The target is a PemK-like protein from Hydrogenophilia: MKEGDVVLAPFRFMDRVEKKLRPCIVIEADAVSVKVVFITSRKVDRAFETEVVLSDAEARLIGLDRASRVDFAKRDRIPRCEVKKVIGNISALPKSRLAGMFRAAKAAGLYDD

The starting antibody Fv, with its heavy and light chains each numbered sequentially, is: VH: DVQLQESGPSLVKPSQTLSLTCSVTGDSIVNERWSWIRKFPGNRLEYMGYVGFFGGTLYNPSLKSRISITRDTSKNQYYLDLNSVTTEDTATYYCANDDLDYWGQGTLVTVSA VL: DIVLTQSPATLSVTPGNSVSLSCRASQSVGNKLHWYQQKSHESPRLLIKYASKLESGIPSRFSGSGSGTDFTLSINSVETEDFGMYFCQQSLSDIYTFGGGTKLEIK

Predicted complex (target, then binder):
Amino acid sequence: MKEGDVVLAPFRFMDRVEKKLRPCIVIEADAVSVKVVFITSRKVDRAFETEVVLSDAEARLIGLDRASRVDFAKRDRIPRCEVKKVIGNISALPKSRLAGMFRAAKAAGLYDD
Amino acid sequence: DVQLQESGPSLVKPSQTLSLTCSVTGDSIVNERWSWIRKFPGNRLEYMGYVGFFGGTLYNPSLKSRISITRDTSKNQYYLDLNSVTTEDTATYYCANDDLDYWGQGTLVTVSA
Amino acid sequence: DIVLTQSPATLSVTPGNSVSLSCRASQSVGNKLHWYQQKSHESPRLLIKYASKLESGIPSRFSGSGSGTDFTLSINSVETEDFGMYFCQQSLSDIYTFGGGTKLEIK
């Protein structure tokens, strides 16, 4: 797993009757864990400055099945063994979207202490 | 039209830090992962690590305690610092993109008293 | 670590003849094996990616084959400009590794 990979991982915040695999982008990886940002297919008609919306076509380039919203303010570190599958990589996106992701990550405080 | 160029000192004394710069033109460094590779006398190539889309890093475990790869997105540059060098760190150092299809010209760094 | 073993270490050939260079991986890398040429005082040059895909601008006398653990770079009708070092590289692991190289030299 490398930085930029799009992965599926189970959500573990709460005990729920049904757990769902959630798409995430890897923003840092080490031997035992990965730091990720979460992706949702909900409310894709607008985004905060900390978010990037991907169209249906763009989402499919990176292994998603529909328009999606990447939320750089919603980050977590998860054990590497809990990643179920690598489904794509953000390098397949247009450069304008990659530049937008950098701006959203900066706005979300990714480079702050 | 991506071009990479290494710069830095050609001679470093043992126990000092080897510091190199890679200047990238023709693309923004936020659009990819960027690597350092070195070639020892005797033609052995070693992948050292990368800095990625969001500033995340991956280091070869053989160098983990000594290596740092950083970047400056405003200058479109990324950097190698290798601490506590010995004569065994004498090599030609290359910067390259993640797919290793664009390489700098290489810079020979000699570690000698 | 995935170890790549190249053979032979040196290959002497008369221009016009054809050659094959071997790369063996210590474990399967699927098709994630790439070939580079490096001439004296130059940077490595990508020739073949994903075992068999010829890079743009590389002459068609170069070809690659194999999968899993055994890979071959073939040069049909070697030209004088082809002499130099050849390396294989795997990209299955997060930490890339390279073969020890094969030196192609004039006989």

All structures and effects come from computational prediction, and none is experimentally confirmed.

Predicted affinity following heavy G55N turns out about unchanged. Heavy Gly55, in CDR-H2, makes a backbone hydrogen bond to target Glu3, whereas asparagine rests against target Tyr111. Nearby contacts also shift, with heavy Arg33 gaining a hydrogen bond to target Asn89 and heavy Phe54 exchanging target Met101 for Ala105. Gains and losses apparently balance, and the replacement is not kept.

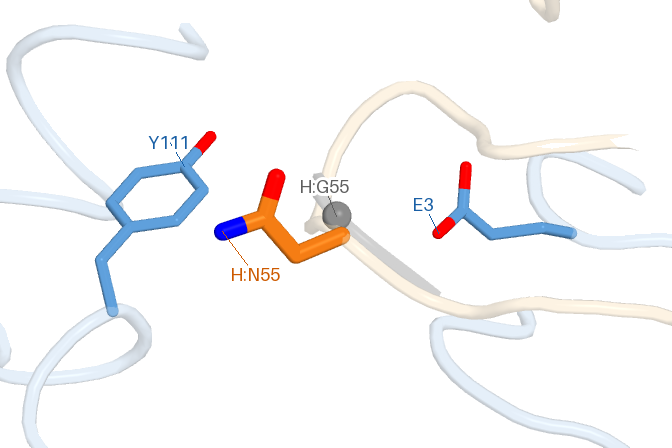
Heavy G55N with target Glu3 and Tyr111, showing the old residue in gray, the new in orange and the target residues in blue. Each close-up shows one of several predicted models, with close polar atoms joined by dashes; only those that persist from model to model count as bonds in the text.

When heavy R33L is introduced, the modelled complex is much weaker. Heavy Arg33, in CDR-H1, lies against target Lys2 and Glu3 and hydrogen-bonds to the Glu3 backbone. With leucine, no reliable binding arrangement emerges, suggesting that arginine's reach and hydrogen bonding outweigh any repulsion from the nearby lysine. Arginine stays.

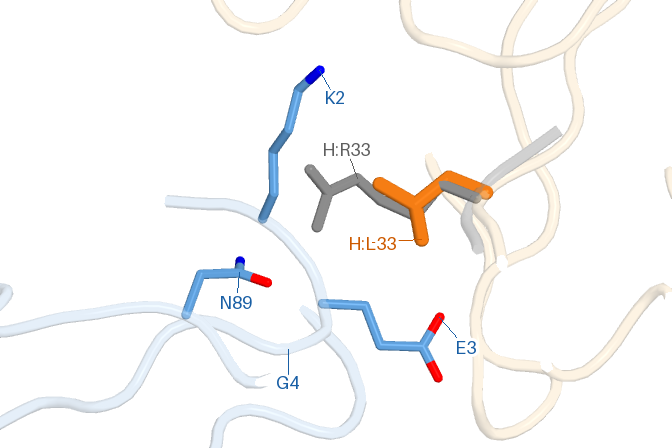
Heavy R33L with target Lys2, Glu3, Gly4 and Asn89.

The prediction for heavy V30I+F54Y+G56Y is strongly affinity-reducing. Originally, heavy Val30 touches target Phe102, heavy Phe54 sits among target Ile25, Ile27, Phe72, Ile90 and Met101, and the heavy Gly56 backbone bonds to target Glu3. The candidate cannot be placed with confidence and is dropped. Added bulk, or a hydroxyl in nonpolar surroundings, may be responsible, but no replacement can be singled out.

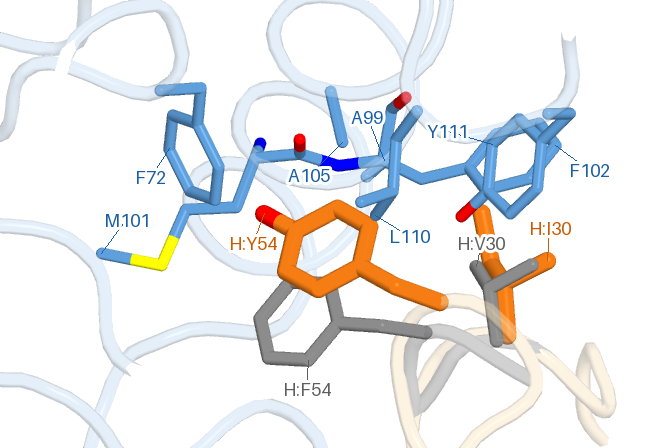
Heavy F54Y and V30I, laid onto the earlier design's pose, with target Phe72, Ala99, Met101, Phe102, Ala105, Leu110 and Tyr111.

Heavy N31E is expected to lower affinity for the target sharply. Heavy Asn31, in CDR-H1, leans on the helical target residues Lys95 and Leu98. Glutamate could in principle pair with the lysine, yet the modelled complex becomes uncertain, perhaps because a charge is costly to bury beside leucine. The starting design remains the best design so far.

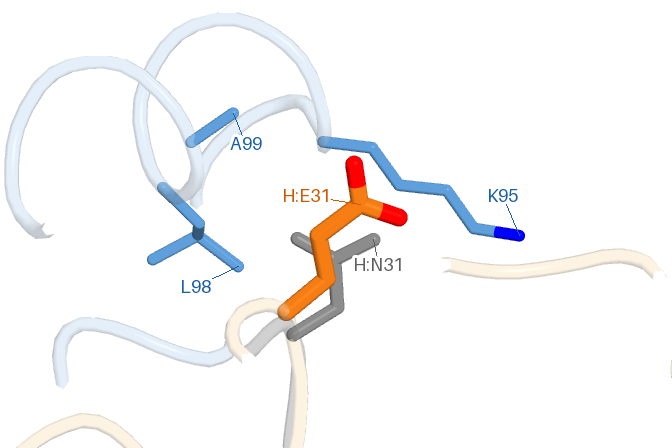
Heavy N31E with target Lys95, Leu98 and Ala99.

Computed affinity following heavy D98N turns out far lower. Heavy Asp98, in CDR-H3, forms a salt bridge with target Lys2. Asparagine is similar in size but neutral, and it yields no dependable pose, so the negative charge probably matters. Aspartate is retained.

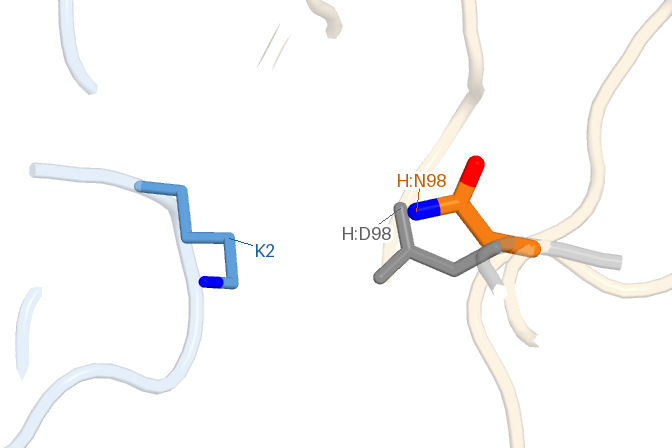
Heavy D98N with target Lys2.

When heavy D27A+G55N+G56T is introduced, the predicted complex is much weaker. Alanine cannot make the salt bridge from heavy Asp27 to target Lys95, and threonine may strain the loop where heavy Gly56 bonds to target Glu3. Since G55N alone is tolerated, suspicion falls on these two, although without a trustworthy structure the cause stays open. The candidate is set aside.

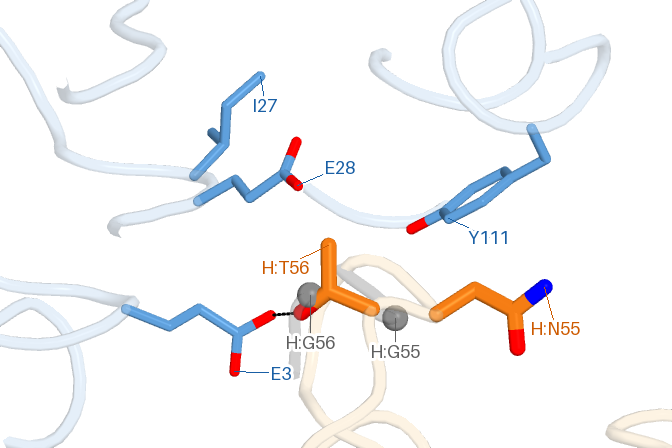
Heavy G56T and G55N with target Glu3, Ile27, Glu28 and Tyr111.

Heavy F53L is computed to be strongly affinity-reducing. Heavy Phe53, in CDR-H2, spreads over target Glu3, Gly4, Ile90 and Ser91, and its backbone bonds to Glu3. Leucine leaves the binder without a well-defined position, which suggests that hydrophobicity alone cannot substitute for the broad, flat ring. It is not adopted.

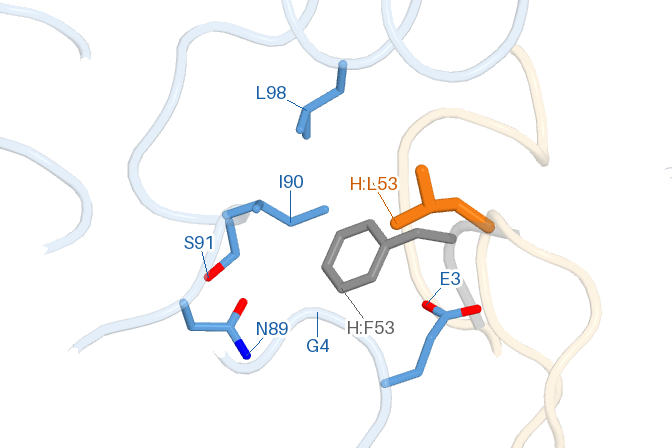
Heavy F53L with target Glu3, Gly4, Asn89, Ile90, Ser91 and Leu98.

Heavy F53R is expected to lower affinity greatly. Although target Glu3 offers an opposite charge, arginine likewise gives no convincing complex and is discarded. A flexible, charged side chain plausibly suits the surface around target Ile90 less well than an aromatic ring does.

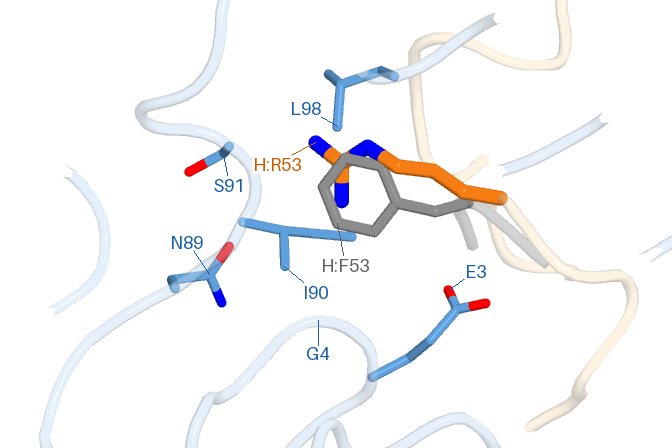
Heavy F53R with target Glu3, Gly4, Asn89, Ile90, Ser91 and Leu98.

Predicted affinity following heavy N31L+F53Y+G55N turns out far higher. Heavy Leu31 keeps the contacts with target Lys95 and Leu98 and adds Ala99. Heavy Tyr53 preserves the ring, trades target Gly4 for Leu98 and gains a backbone hydrogen bond to target Tyr111, which heavy Asn55 now touches. Heavy Phe54 gives up target Met101 and its bond to Tyr111 but reaches Ala105 and Leu110, while light Asp94 loses a salt bridge to target Arg80.

Several of these shifts also occur with G55N alone, to no benefit. Better nonpolar coverage around target Leu98 is therefore a reasonable explanation, though credit cannot go to one replacement. This candidate becomes the best design so far.

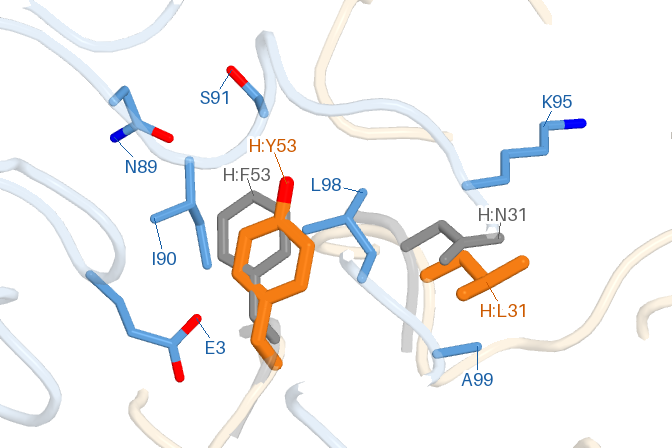
Heavy F53Y and N31L with target Glu3, Asn89, Ile90, Ser91, Lys95, Leu98 and Ala99.

When heavy D99N is added, the modelled complex is tighter. Neither aspartate nor asparagine at this CDR-H3 position engages the target consistently, so contacts do not explain the gain. The same exchange that harms the salt-bridging heavy Asp98 helps next door, and it is carried forward.

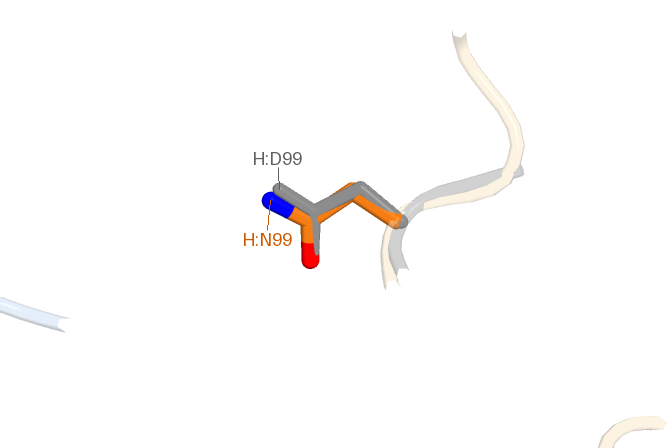
Heavy D99N, with no target residue close enough to draw.

The prediction for light L92E is roughly affinity-neutral. This CDR-L3 position has no lasting contact with the target before or after, which may be why a new charge matters little. Leucine stays.

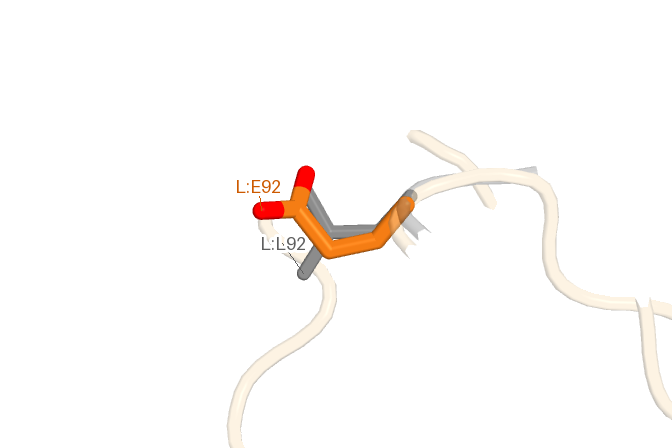
Light L92E, with no target residue near enough to show.

Heavy Y53P is expected to lower affinity steeply. Proline removes the ring that meets target Glu3, Ile90, Ser91 and Leu98. It also lacks an amide hydrogen and constrains a backbone that bonds to target Glu3 and Tyr111. Either change could explain why no reliable pose is found, and tyrosine is retained.

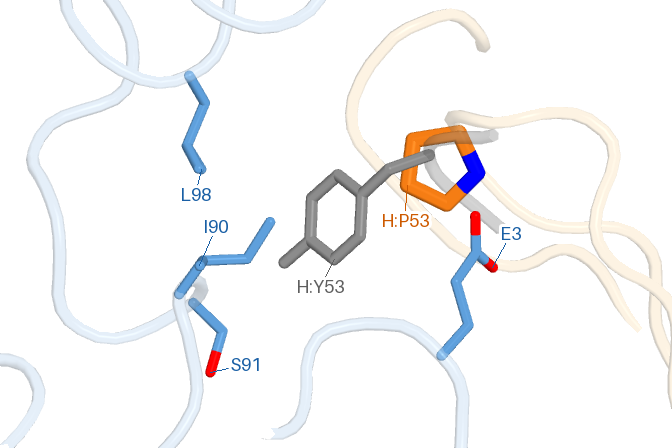
Heavy Y53P with target Glu3, Ile90, Ser91 and Leu98.

Computed affinity following heavy E32D turns out higher. The replacement shortens a CDR-H1 side chain while preserving its charge, and neither version touches the target persistently. An effect on loop shape is conceivable, but the contacts offer no explanation. Heavy Asp32 joins the best design so far.

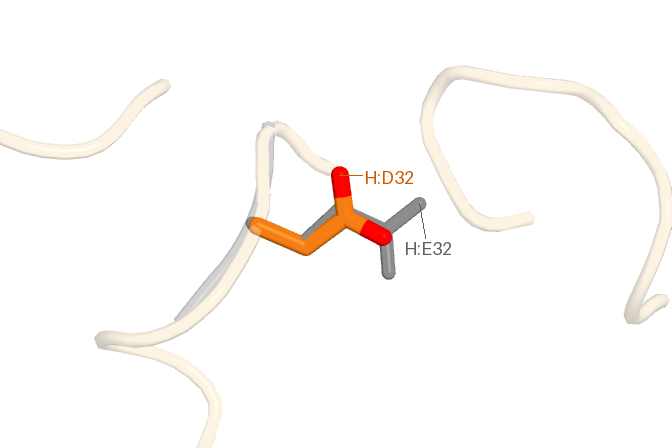
Heavy E32D, with no target residue close enough to draw.

When heavy F54W is introduced, the predicted complex is much weaker. Tryptophan retains most of the phenylalanine contacts, adds target Gly4, Ile25 and Tyr111, and loses Ala105. Beside it, heavy Tyr53 exchanges target Ser91 for Gly4. The larger ring may fit the pocket poorly and displace its neighbour, so touching more residues need not mean a better fit. Phenylalanine stays.

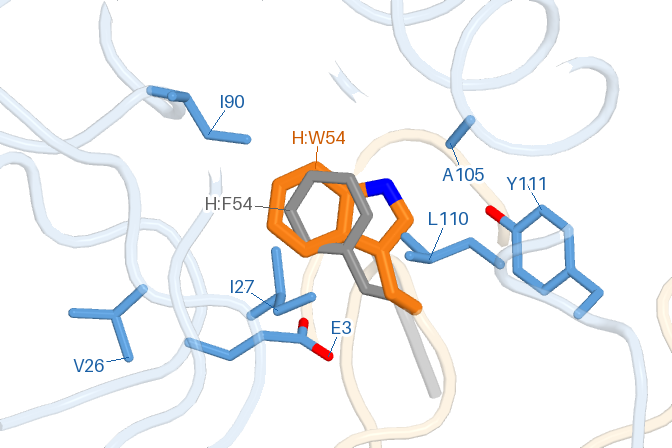
Heavy F54W with target Glu3, Val26, Ile27, Ile90, Ala105, Leu110 and Tyr111.

Heavy V30T is computed to be about affinity-neutral. Threonine has nearly the shape of valine and still rests on target Phe102, suggesting that this contact tolerates some polarity. The replacement is not carried forward.

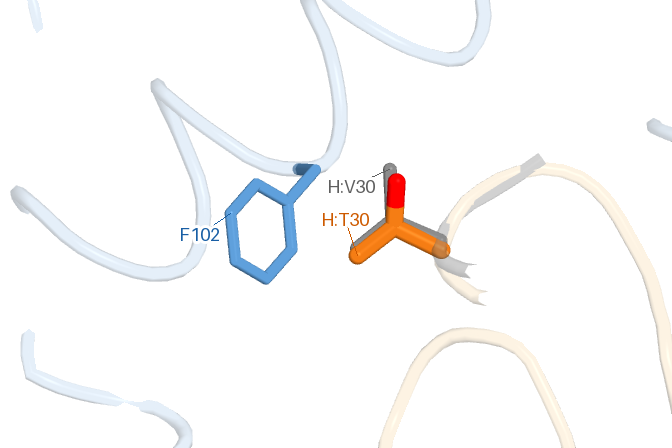
Heavy V30T with target Phe102.

The best design overall carries heavy N31L+E32D+F53Y+G55N+D99N, with a confidently modelled interface and far higher predicted affinity than the start: VH: DVQLQESGPSLVKPSQTLSLTCSVTGDSIVLDRWSWIRKFPGNRLEYMGYVGYFNGTLYNPSLKSRISITRDTSKNQYYLDLNSVTTEDTATYYCANDNLDYWGQGTLVTVSA VL: DIVLTQSPATLSVTPGNSVSLSCRASQSVGNKLHWYQQKSHESPRLLIKYASKLESGIPSRFSGSGSGTDFTLSINSVETEDFGMYFCQQSLSDIYTFGGGTKLEIK

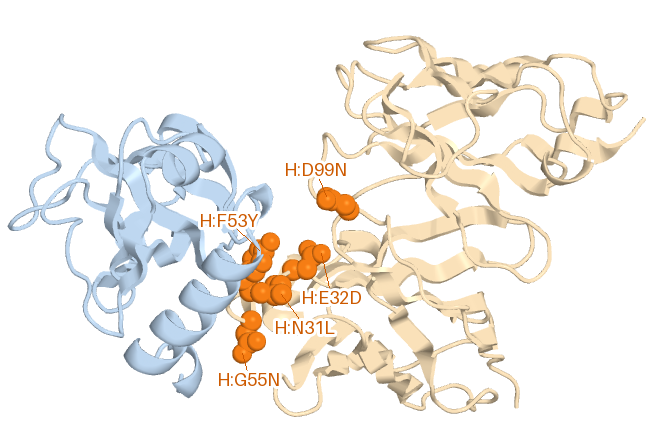
The whole final complex, with the target in pale blue, the binder in pale orange and the side chains that differ from the start as orange spheres.

The predictions favor a binder that combines polar recognition of the target's N-terminus with closely fitted nonpolar packing. Target Lys2 calls for a negative charge at heavy position 98 and also hydrogen-bonds with light Tyr96. Target Glu3 is held by heavy Arg33, heavy Tyr50 and the CDR-H2 backbone. Heavy position 53 needs an aromatic ring, and heavy Phe54 suits the pocket around target Ile27, Phe72 and Ile90. Along the target helix, heavy Asp27 pairs with Lys95, and valine or threonine at heavy position 30 meets Phe102. Heavy Leu31, Tyr53 and Asn55 are favored as a set, while heavy Asp32 and Asn99 help without steady contact.

In the heavy chain, the predictions argue against neutralizing Asp98, placing leucine at 33 or glutamate at 31, removing the ring at 53, and enlarging Phe54 to tryptophan. Heavy Gly56 is also prudent to keep, although the evidence against replacing it comes only from combinations.